The target was a pyridoxamine 5'-phosphate oxidase N-terminal domain-containing protein from Candidatus Omnitrophota.

Target sequence: MIFEAGMGYLATCDADQPRVRAMMPVMGDDGRLLAATFPATKKIGQIAKNPKVEVCFVDRKLSHCRIEGKASVSQEQALKEELWNKQMMLRQFFSGPEDPAFILIVIVPSRISLMNIGDKGYTEVPLA

Starting minibinder, 72 residues: SEAREQLIREQLENAMAALSALMQDFDEEERKRMLKELAELRAKAGSSENYLELLQKFLDKYEAKAAELRSN

Co-folded model of the target and the binder:
């Protein structure tokens, strides 16, 4: 799946100013995207004021996936434990799923589109 | 300082994204070896700044290995 290859980026709104940073959300068990972040980063305040986001995943075959959605900031323990078990490398950044510095970004997708090299336009992926 | 701490957090977050992406280029056996190596680096880091330096070297090494795998 495109989410599992290449690099990912998360776009947020700072009022009318777009902001973007590298981020690798993973698909959670219920179809929401989950990503870890640190407290007191600018995206947290941006998401709190405007939840509209877009994620772009780009693979090394010149394909990319765009995911529009709405984000929220969460510390829901069950979701933190889910991500903890899906991304073993988090152990090198946080002390455990209960670490207060371990903040979740939860993204509910609303539109997914793909473009492969040679395509004439984006293809929408049906949401489940 | 507050500005310095913010920069470190952003750099750690970027490293986290880069590691997540990079690990997808390797099979499960190599990922386990990478995670063990990362744990050793974190254990010997004396500060977040030192950890970032060690992470950059780690990323450079494994990005080169990933590029070799793609060329074969």
């Amino acid at each position: 799946m495109i989410f599992e290859a290449g690099m990912g980026y998360l776009a947020t709104c700072d009022a009318d100013q777009p902001r973007v940073r590298a981020m690798m959300p993973v698909m959670g068990d219920d179809g929401r995207l989950l990503a870890a972040t640190f407290p007191a980063t600018k995206k947290i305040g941006q998401i709190a004021k405007n939840p509209k986001v877009e994620v772009c995943f780009v693979d090394r075959k010149l394909s990319h996936c765009r995911i529009e959605g709405k984000a929220s900031v969460s510390q829901e323990q069950a979701l933190k434990e889910e991500l903890w078990n899906k991304q073993m490398m988090l152990r090198q950044f946080f002390s455990g799923p209960e670490d207060p510095a371990f903040i979740l970004i939860v993204i509910v997708p609303s539109r997914i589109s793909l473009m492969n090299i040679g395509d004439k336009g984006y293809t929408e992926v049906p949401l489940a | 300082s507050e500005a310095r701490e913010q920069l470190i957090r952003e750099q750690l977050e970027n490293a986290m994204a880069a590691l997540s992406a990079l690990m997808q280029d390797f099979d499960e056996e190599e990922r386990k070896r990478m995670l063990k190596e990362l744990a050793e680096l974190r254990a010997k880091a004396g500060s977040s700044e030192n950890y970032l330096e060690l992470l950059q070297k780690f990323l450079d090494k494994y990005e080169a290995k990933a590029a070799e795998l793609r060329s074969n």

Nothing was measured at the bench; the structures and all effects on binding were computed predictions.

## Candidate 1: Y51A

Y51A, in the binder's third helix, was predicted to be deleterious relative to the starting design. Tyr51 had formed a hydrogen bond to the backbone of target Gln92, whereas alanine made no lasting contact with the target. Binder Arg42 picked up a bond to the backbone of the same residue, and binder Met16 gained contact with target Phe38, but these apparently did not make up for the missing tyrosine. The starting design remained the incumbent.

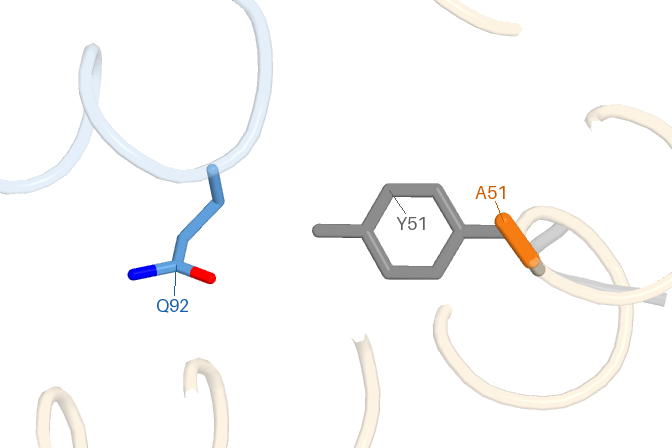
Y51A beside target Gln92, with the old side chain in gray, the new one in orange and the target in blue. These views use one predicted model apiece and draw its polar contacts as dashes; the discussion ignores those that don't recur across predictions.

## Candidate 2: A21V

The prediction for A21V, in the first helix, was deleterious. Ala21 had rested against target Met7 and Met24; valine kept both and also reached target Gly6. Meanwhile, binder Met16 exchanged contact with target Leu90 for Phe38. The contacts alone did not explain the result, though a branched side chain may have crowded a close approach between the chains, and valine is less suited to a helix than alanine. Ala21 was retained.

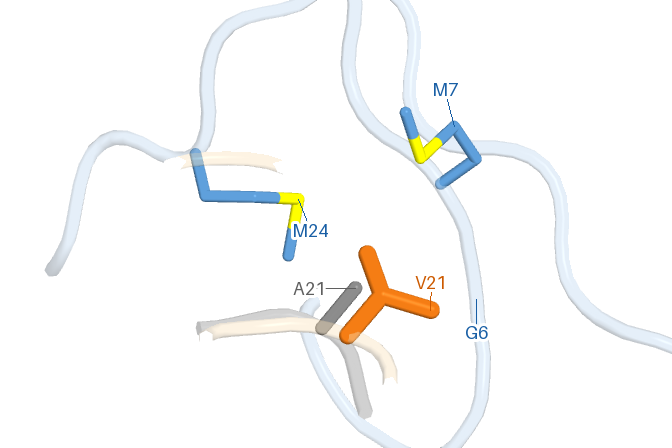
A21V with target Gly6, Met7 and Met24.

## Candidate 3: R9N

R9N, also in the first helix, was predicted to be beneficial. Asparagine preserved the arginine's hydrogen bond to the backbone of target Pro39 and added packing against target Phe38. The shorter side chain may have fitted this loop more closely, with less flexibility to give up on binding.

Other contacts shifted too. Binder Gln6, Met16 and Leu38 gained contact with target Lys42, Phe38 and Met89, respectively. Met16 lost target Met89 and Leu90, and binder Ser20 lost its hydrogen bond to target Gln87. This candidate became the incumbent.

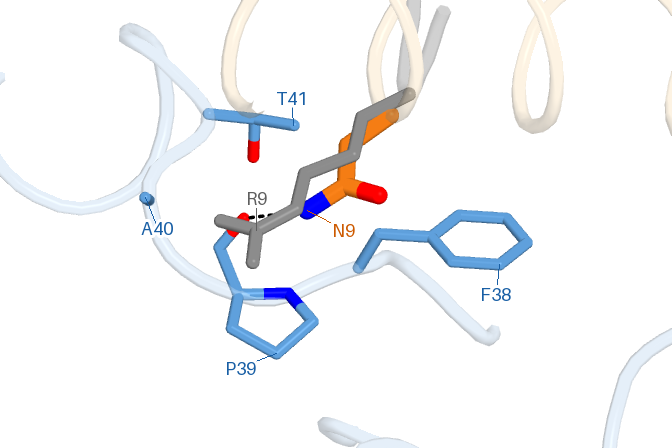
R9N alongside target Phe38, Pro39, Ala40 and Thr41.

## Candidate 4: R42F

In the second helix, R42F was predicted to be deleterious against the new incumbent. Binder Arg42 had hydrogen-bonded to the backbone of target Arg91 while lying against target Gln92 and Phe93. Phenylalanine only grazed Arg91 and Gln92, and the contacts of binder Leu35 with target Met89 and binder Arg70 with target Arg60 disappeared. A rigid ring with no hydrogen-bond donor was probably a poor match for the exposed backbone at the end of this target helix. The substitution was dropped.

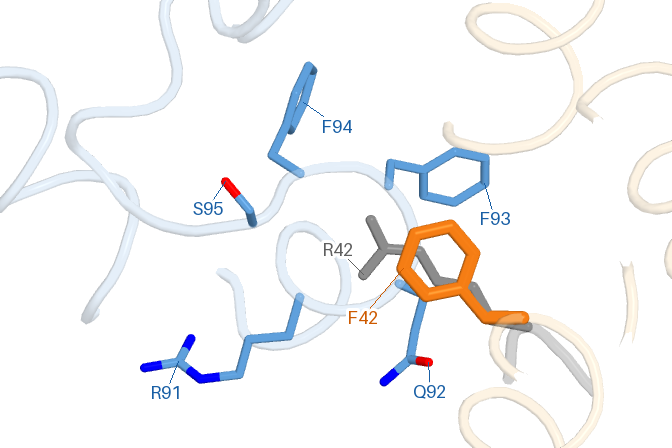
R42F and the target segment from Arg91 to Ser95.

## Candidate 5: A18E

A18E, in the first helix, was predicted to have a beneficial effect. Neither alanine nor glutamate held a steady contact with the target, so no direct interaction accounted for it. Elsewhere, binder Met16 regained target Met89 and binder Leu35 gained target Met88, while binder Ala15 and Tyr51 lost their packing against target Phe93 and binder Leu38 lost target Met89. A small change in how the helices were seated was one possible cause. The incumbent now carried R9N and A18E.

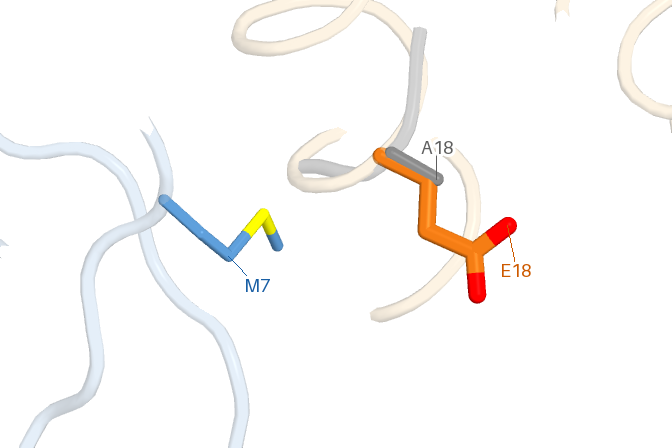
A18E shown with target Met7.

## Candidate 6: E10D

E10D came out as neutral in the prediction. Glu10, in the first helix, had leaned on target Thr41, which the shorter aspartate scarcely reached. This suggested that the packing contributed little, at least with the negative charge preserved. The incumbent kept Glu10.

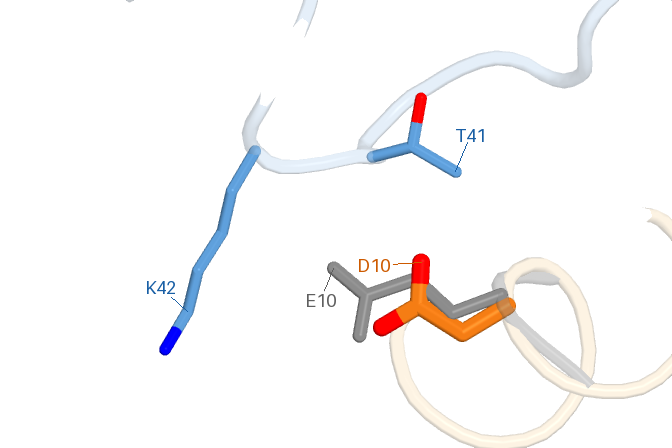
E10D near target Thr41 and Lys42.

## Candidate 7: Y51H

A deleterious effect was predicted for Y51H. Histidine lay against target Phe93 but lacked the tyrosine's hydrogen bond to the backbone of target Gln92, probably because its ring could not reach as far as the hydroxyl.

Binder Leu35 also lost target Met88 and Met89, and binder Met16 moved from target Met89 to Leu90. New contacts from binder Leu38 to target Met89 and from binder Arg42 to the backbone of target Phe94 did not appear to compensate. Tyr51 stayed.

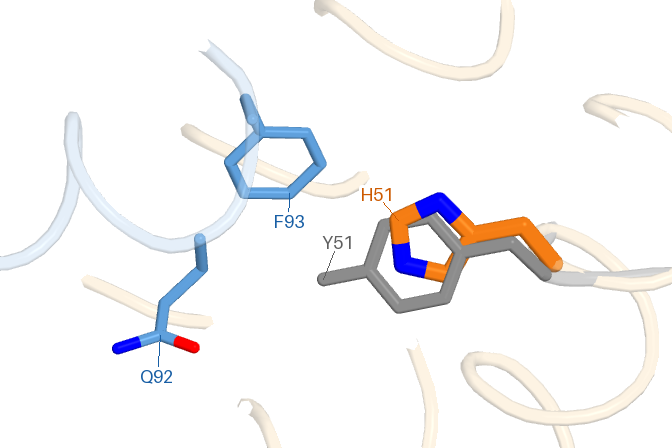
Y51H with target Gln92 and Phe93.

## Candidate 8: Y51K

Y51K was predicted to be strongly deleterious. Lysine lost the bond to the backbone of target Gln92 and found no stable partner on the target. Binder Arg42 switched its backbone hydrogen bond from target Arg91 to Gln92 and came away from Phe93, and binder Met23 lost target Met89.

Alanine and histidine had also forfeited the tyrosine's bond, at a smaller predicted cost. The extra penalty may have come from placing a positive charge near a hydrophobic patch and the binder's own Arg42. The incumbent was unchanged.

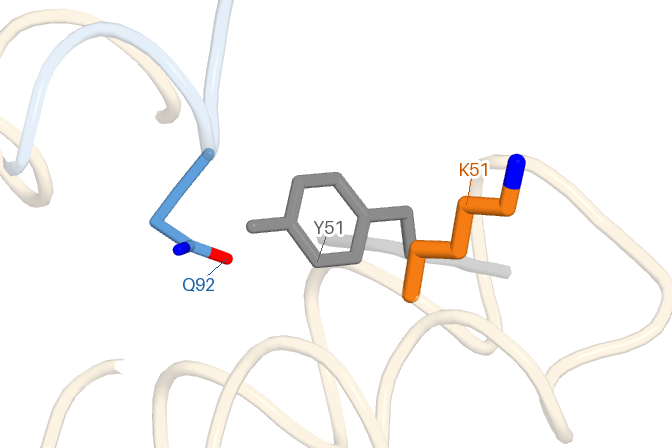
Y51K shown with target Gln92.

## Candidate 9: L19F

For L19F, in the first helix, the predicted effect was deleterious. Phenylalanine touched the same target residues as leucine, Met89 and Phe93. Binder Glu13 and Tyr51 gained packing against target Thr37 and Phe93, respectively, while binder Leu35 lost target Met88 and binder Arg70 lost its packing against target Arg60. These exchanges gave no clear explanation, although the larger, flatter ring may have fitted the space less well. Leu19 was kept.

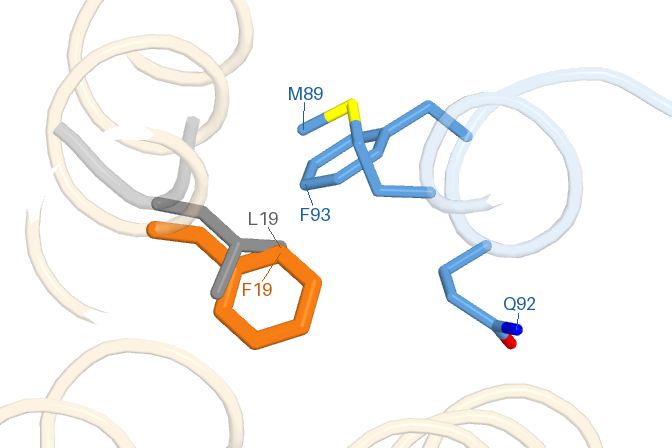
L19F among target Met89, Gln92 and Phe93.

## Candidate 10: E13D

The first-helix substitution E13D was predicted to be beneficial. Glu13 had made a salt bridge with target Lys43, a hydrogen bond to target Thr37 and a contact with target Phe38. Aspartate kept all of these, added packing against Thr37 and formed a new hydrogen bond to the backbone of Phe38.

No contacts changed elsewhere, which pointed to a local cause. With one less methylene, the carboxylate seemed better placed to engage both the lysine and the loop backbone. E13D joined R9N and A18E in the incumbent.

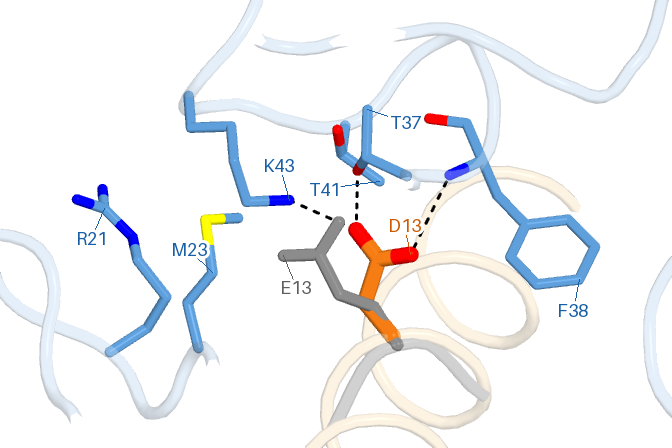
E13D with target Arg21, Met23, Thr37, Phe38, Thr41 and Lys43.

## Candidate 11: R42L

R42L was predicted to be deleterious. Leucine only brushed target Gln92, giving up the arginine's hydrogen bond to the backbone of target Arg91 and its packing against Phe93. Binder Asp13 also lost its packing against target Phe38, and binder Met23 lost target Met89. As with phenylalanine, a hydrophobic side chain seemed unable to replace the arginine's reach and polar tip, and Arg42 stayed.

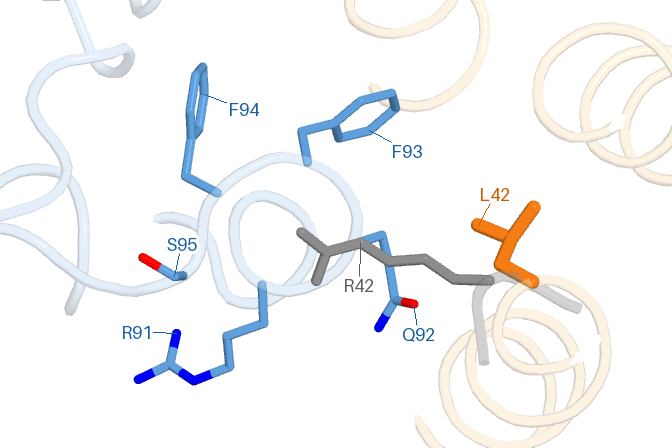
R42L beside target residues Arg91 through Ser95.

## Candidate 12: A43S

The prediction for A43S, in the second helix, was neutral. Neither alanine nor serine engaged the target in any sustained way, so the added hydroxyl presumably had nothing to offer the interface. It was not carried forward.

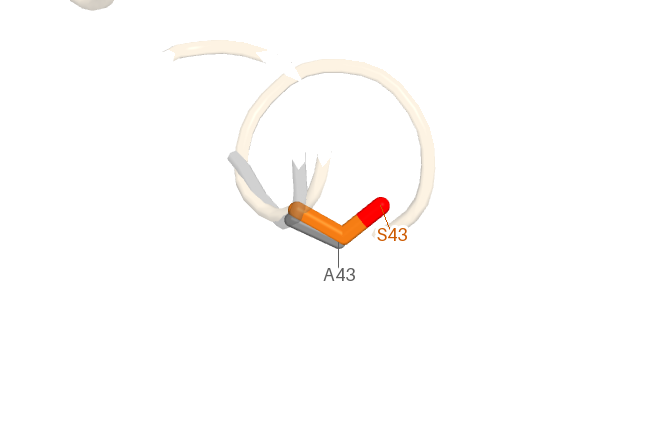
A43S, with no target residue near enough to be drawn.

## Candidate 13: S47N

S47N, in the loop between the second and third helices, was predicted to be neutral. The position had no steady target contact before or after, and exchanging one small polar residue for another appeared to be tolerated. The incumbent retained Ser47.

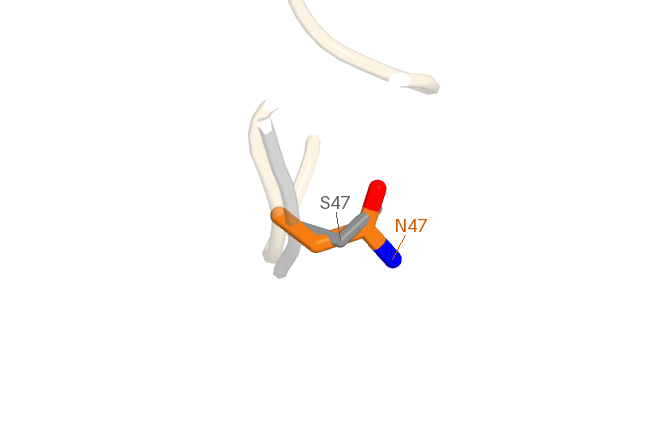
S47N, with no target residue within drawing range.

## Candidate 14: S20T

A neutral effect was predicted for S20T, in the first helix. Ser20 had touched target Met24 and Met89, and threonine kept only Met24. Binder Ala15 and Tyr51 gained target Phe93 and binder Leu38 gained target Met89, while binder Met16 lost Met89 and binder Leu35 lost target Met88. The gains and losses may have roughly cancelled. Ser20 remained.

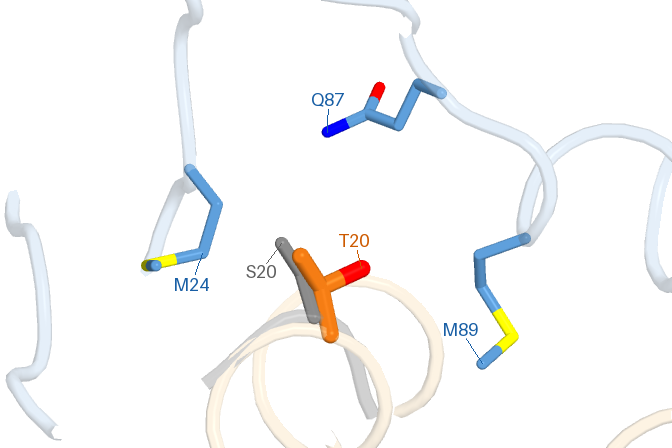
S20T with target Met24, Gln87 and Met89.

## Candidate 15: D25E

D25E, at the end of the first helix, was predicted to be neutral. Both acids formed a salt bridge with target Arg60, and no other contacts changed. The long, flexible arginine could probably accommodate either length, in contrast to the site around binder residue 13. Asp25 was left in place.

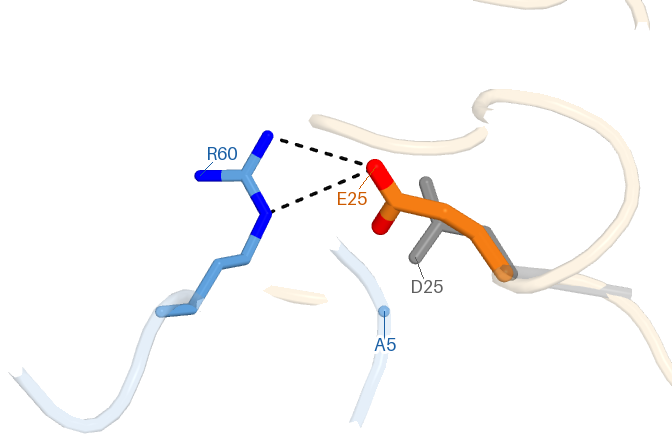
D25E near target Ala5 and Arg60.

## Candidate 16: L19K

L19K was predicted to be strongly deleterious. Leu19 had nestled against target Met89 and Phe93, but with lysine there the binder could not be placed reliably on the target, so no new contacts could be assigned. The likely cause was the cost of burying a charge against nonpolar side chains. The incumbent stood.

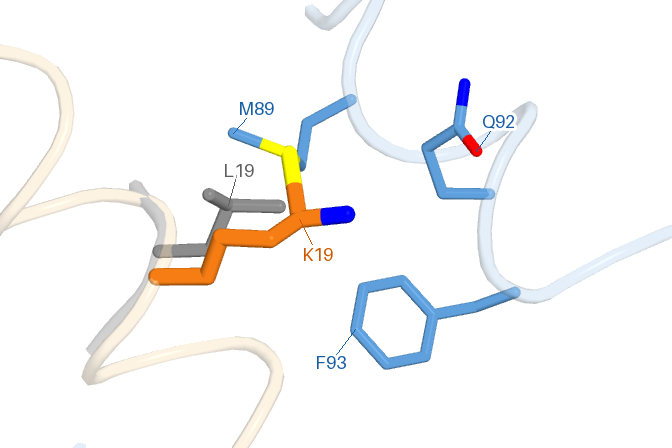
L19K shown with target Met89, Gln92 and Phe93.

## Final design

The best design combined R9N, A18E and E13D. It was predicted to be a large improvement on the starting design, and its interface was modelled with confidence.

Final sequence: SEAREQLINEQLDNAMAELSALMQDFDEEERKRMLKELAELRAKAGSSENYLELLQKFLDKYEAKAAELRSN

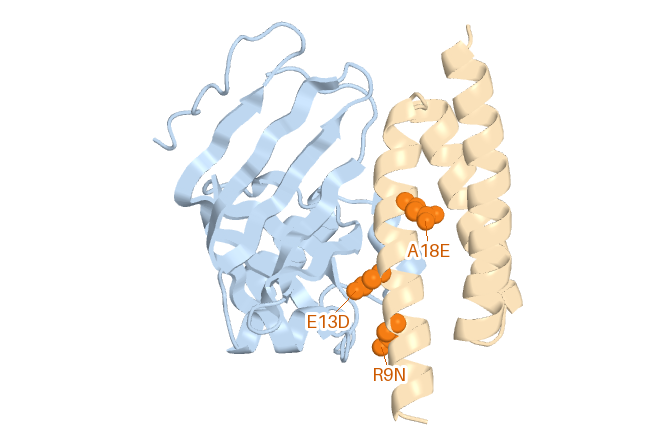
The final complex, with the target in pale blue, the binder in pale orange and the side chains changed by R9N, E13D and A18E as orange spheres.

## What the target wanted from a binder

The predictions favored short polar side chains where the first helix met the target stretch from Thr37 to Lys43. Binder Asn9 and Asp13 each combined a hydrogen bond to the target backbone with packing against target Phe38, and Asp13 also paired with target Lys43. Glutamate was favored over alanine at binder position 18, for no reason evident in the contacts.

The middle of the modelled interface was hydrophobic, with binder Met16 and Leu19 against target Met89 and Phe93, and binder Ala21 against target Met7 and Met24. Met16 was never varied, but leucine was preferred at 19 and the small alanine at 21. From the other helices, binder Arg42 and Tyr51 supplied long hydrogen-bond donors to the backbone of target Arg91 and Gln92, and every replacement tried for either was predicted to be deleterious.

Conservative substitutions at binder positions 10, 20, 25, 43 and 47 made little predicted difference, with either acid at 25 serving target Arg60. The predictions argued against added bulk at 19 or 21, hydrophobic residues at 42, loss of the tyrosine at 51 and, most strongly, lysine at 19 or 51.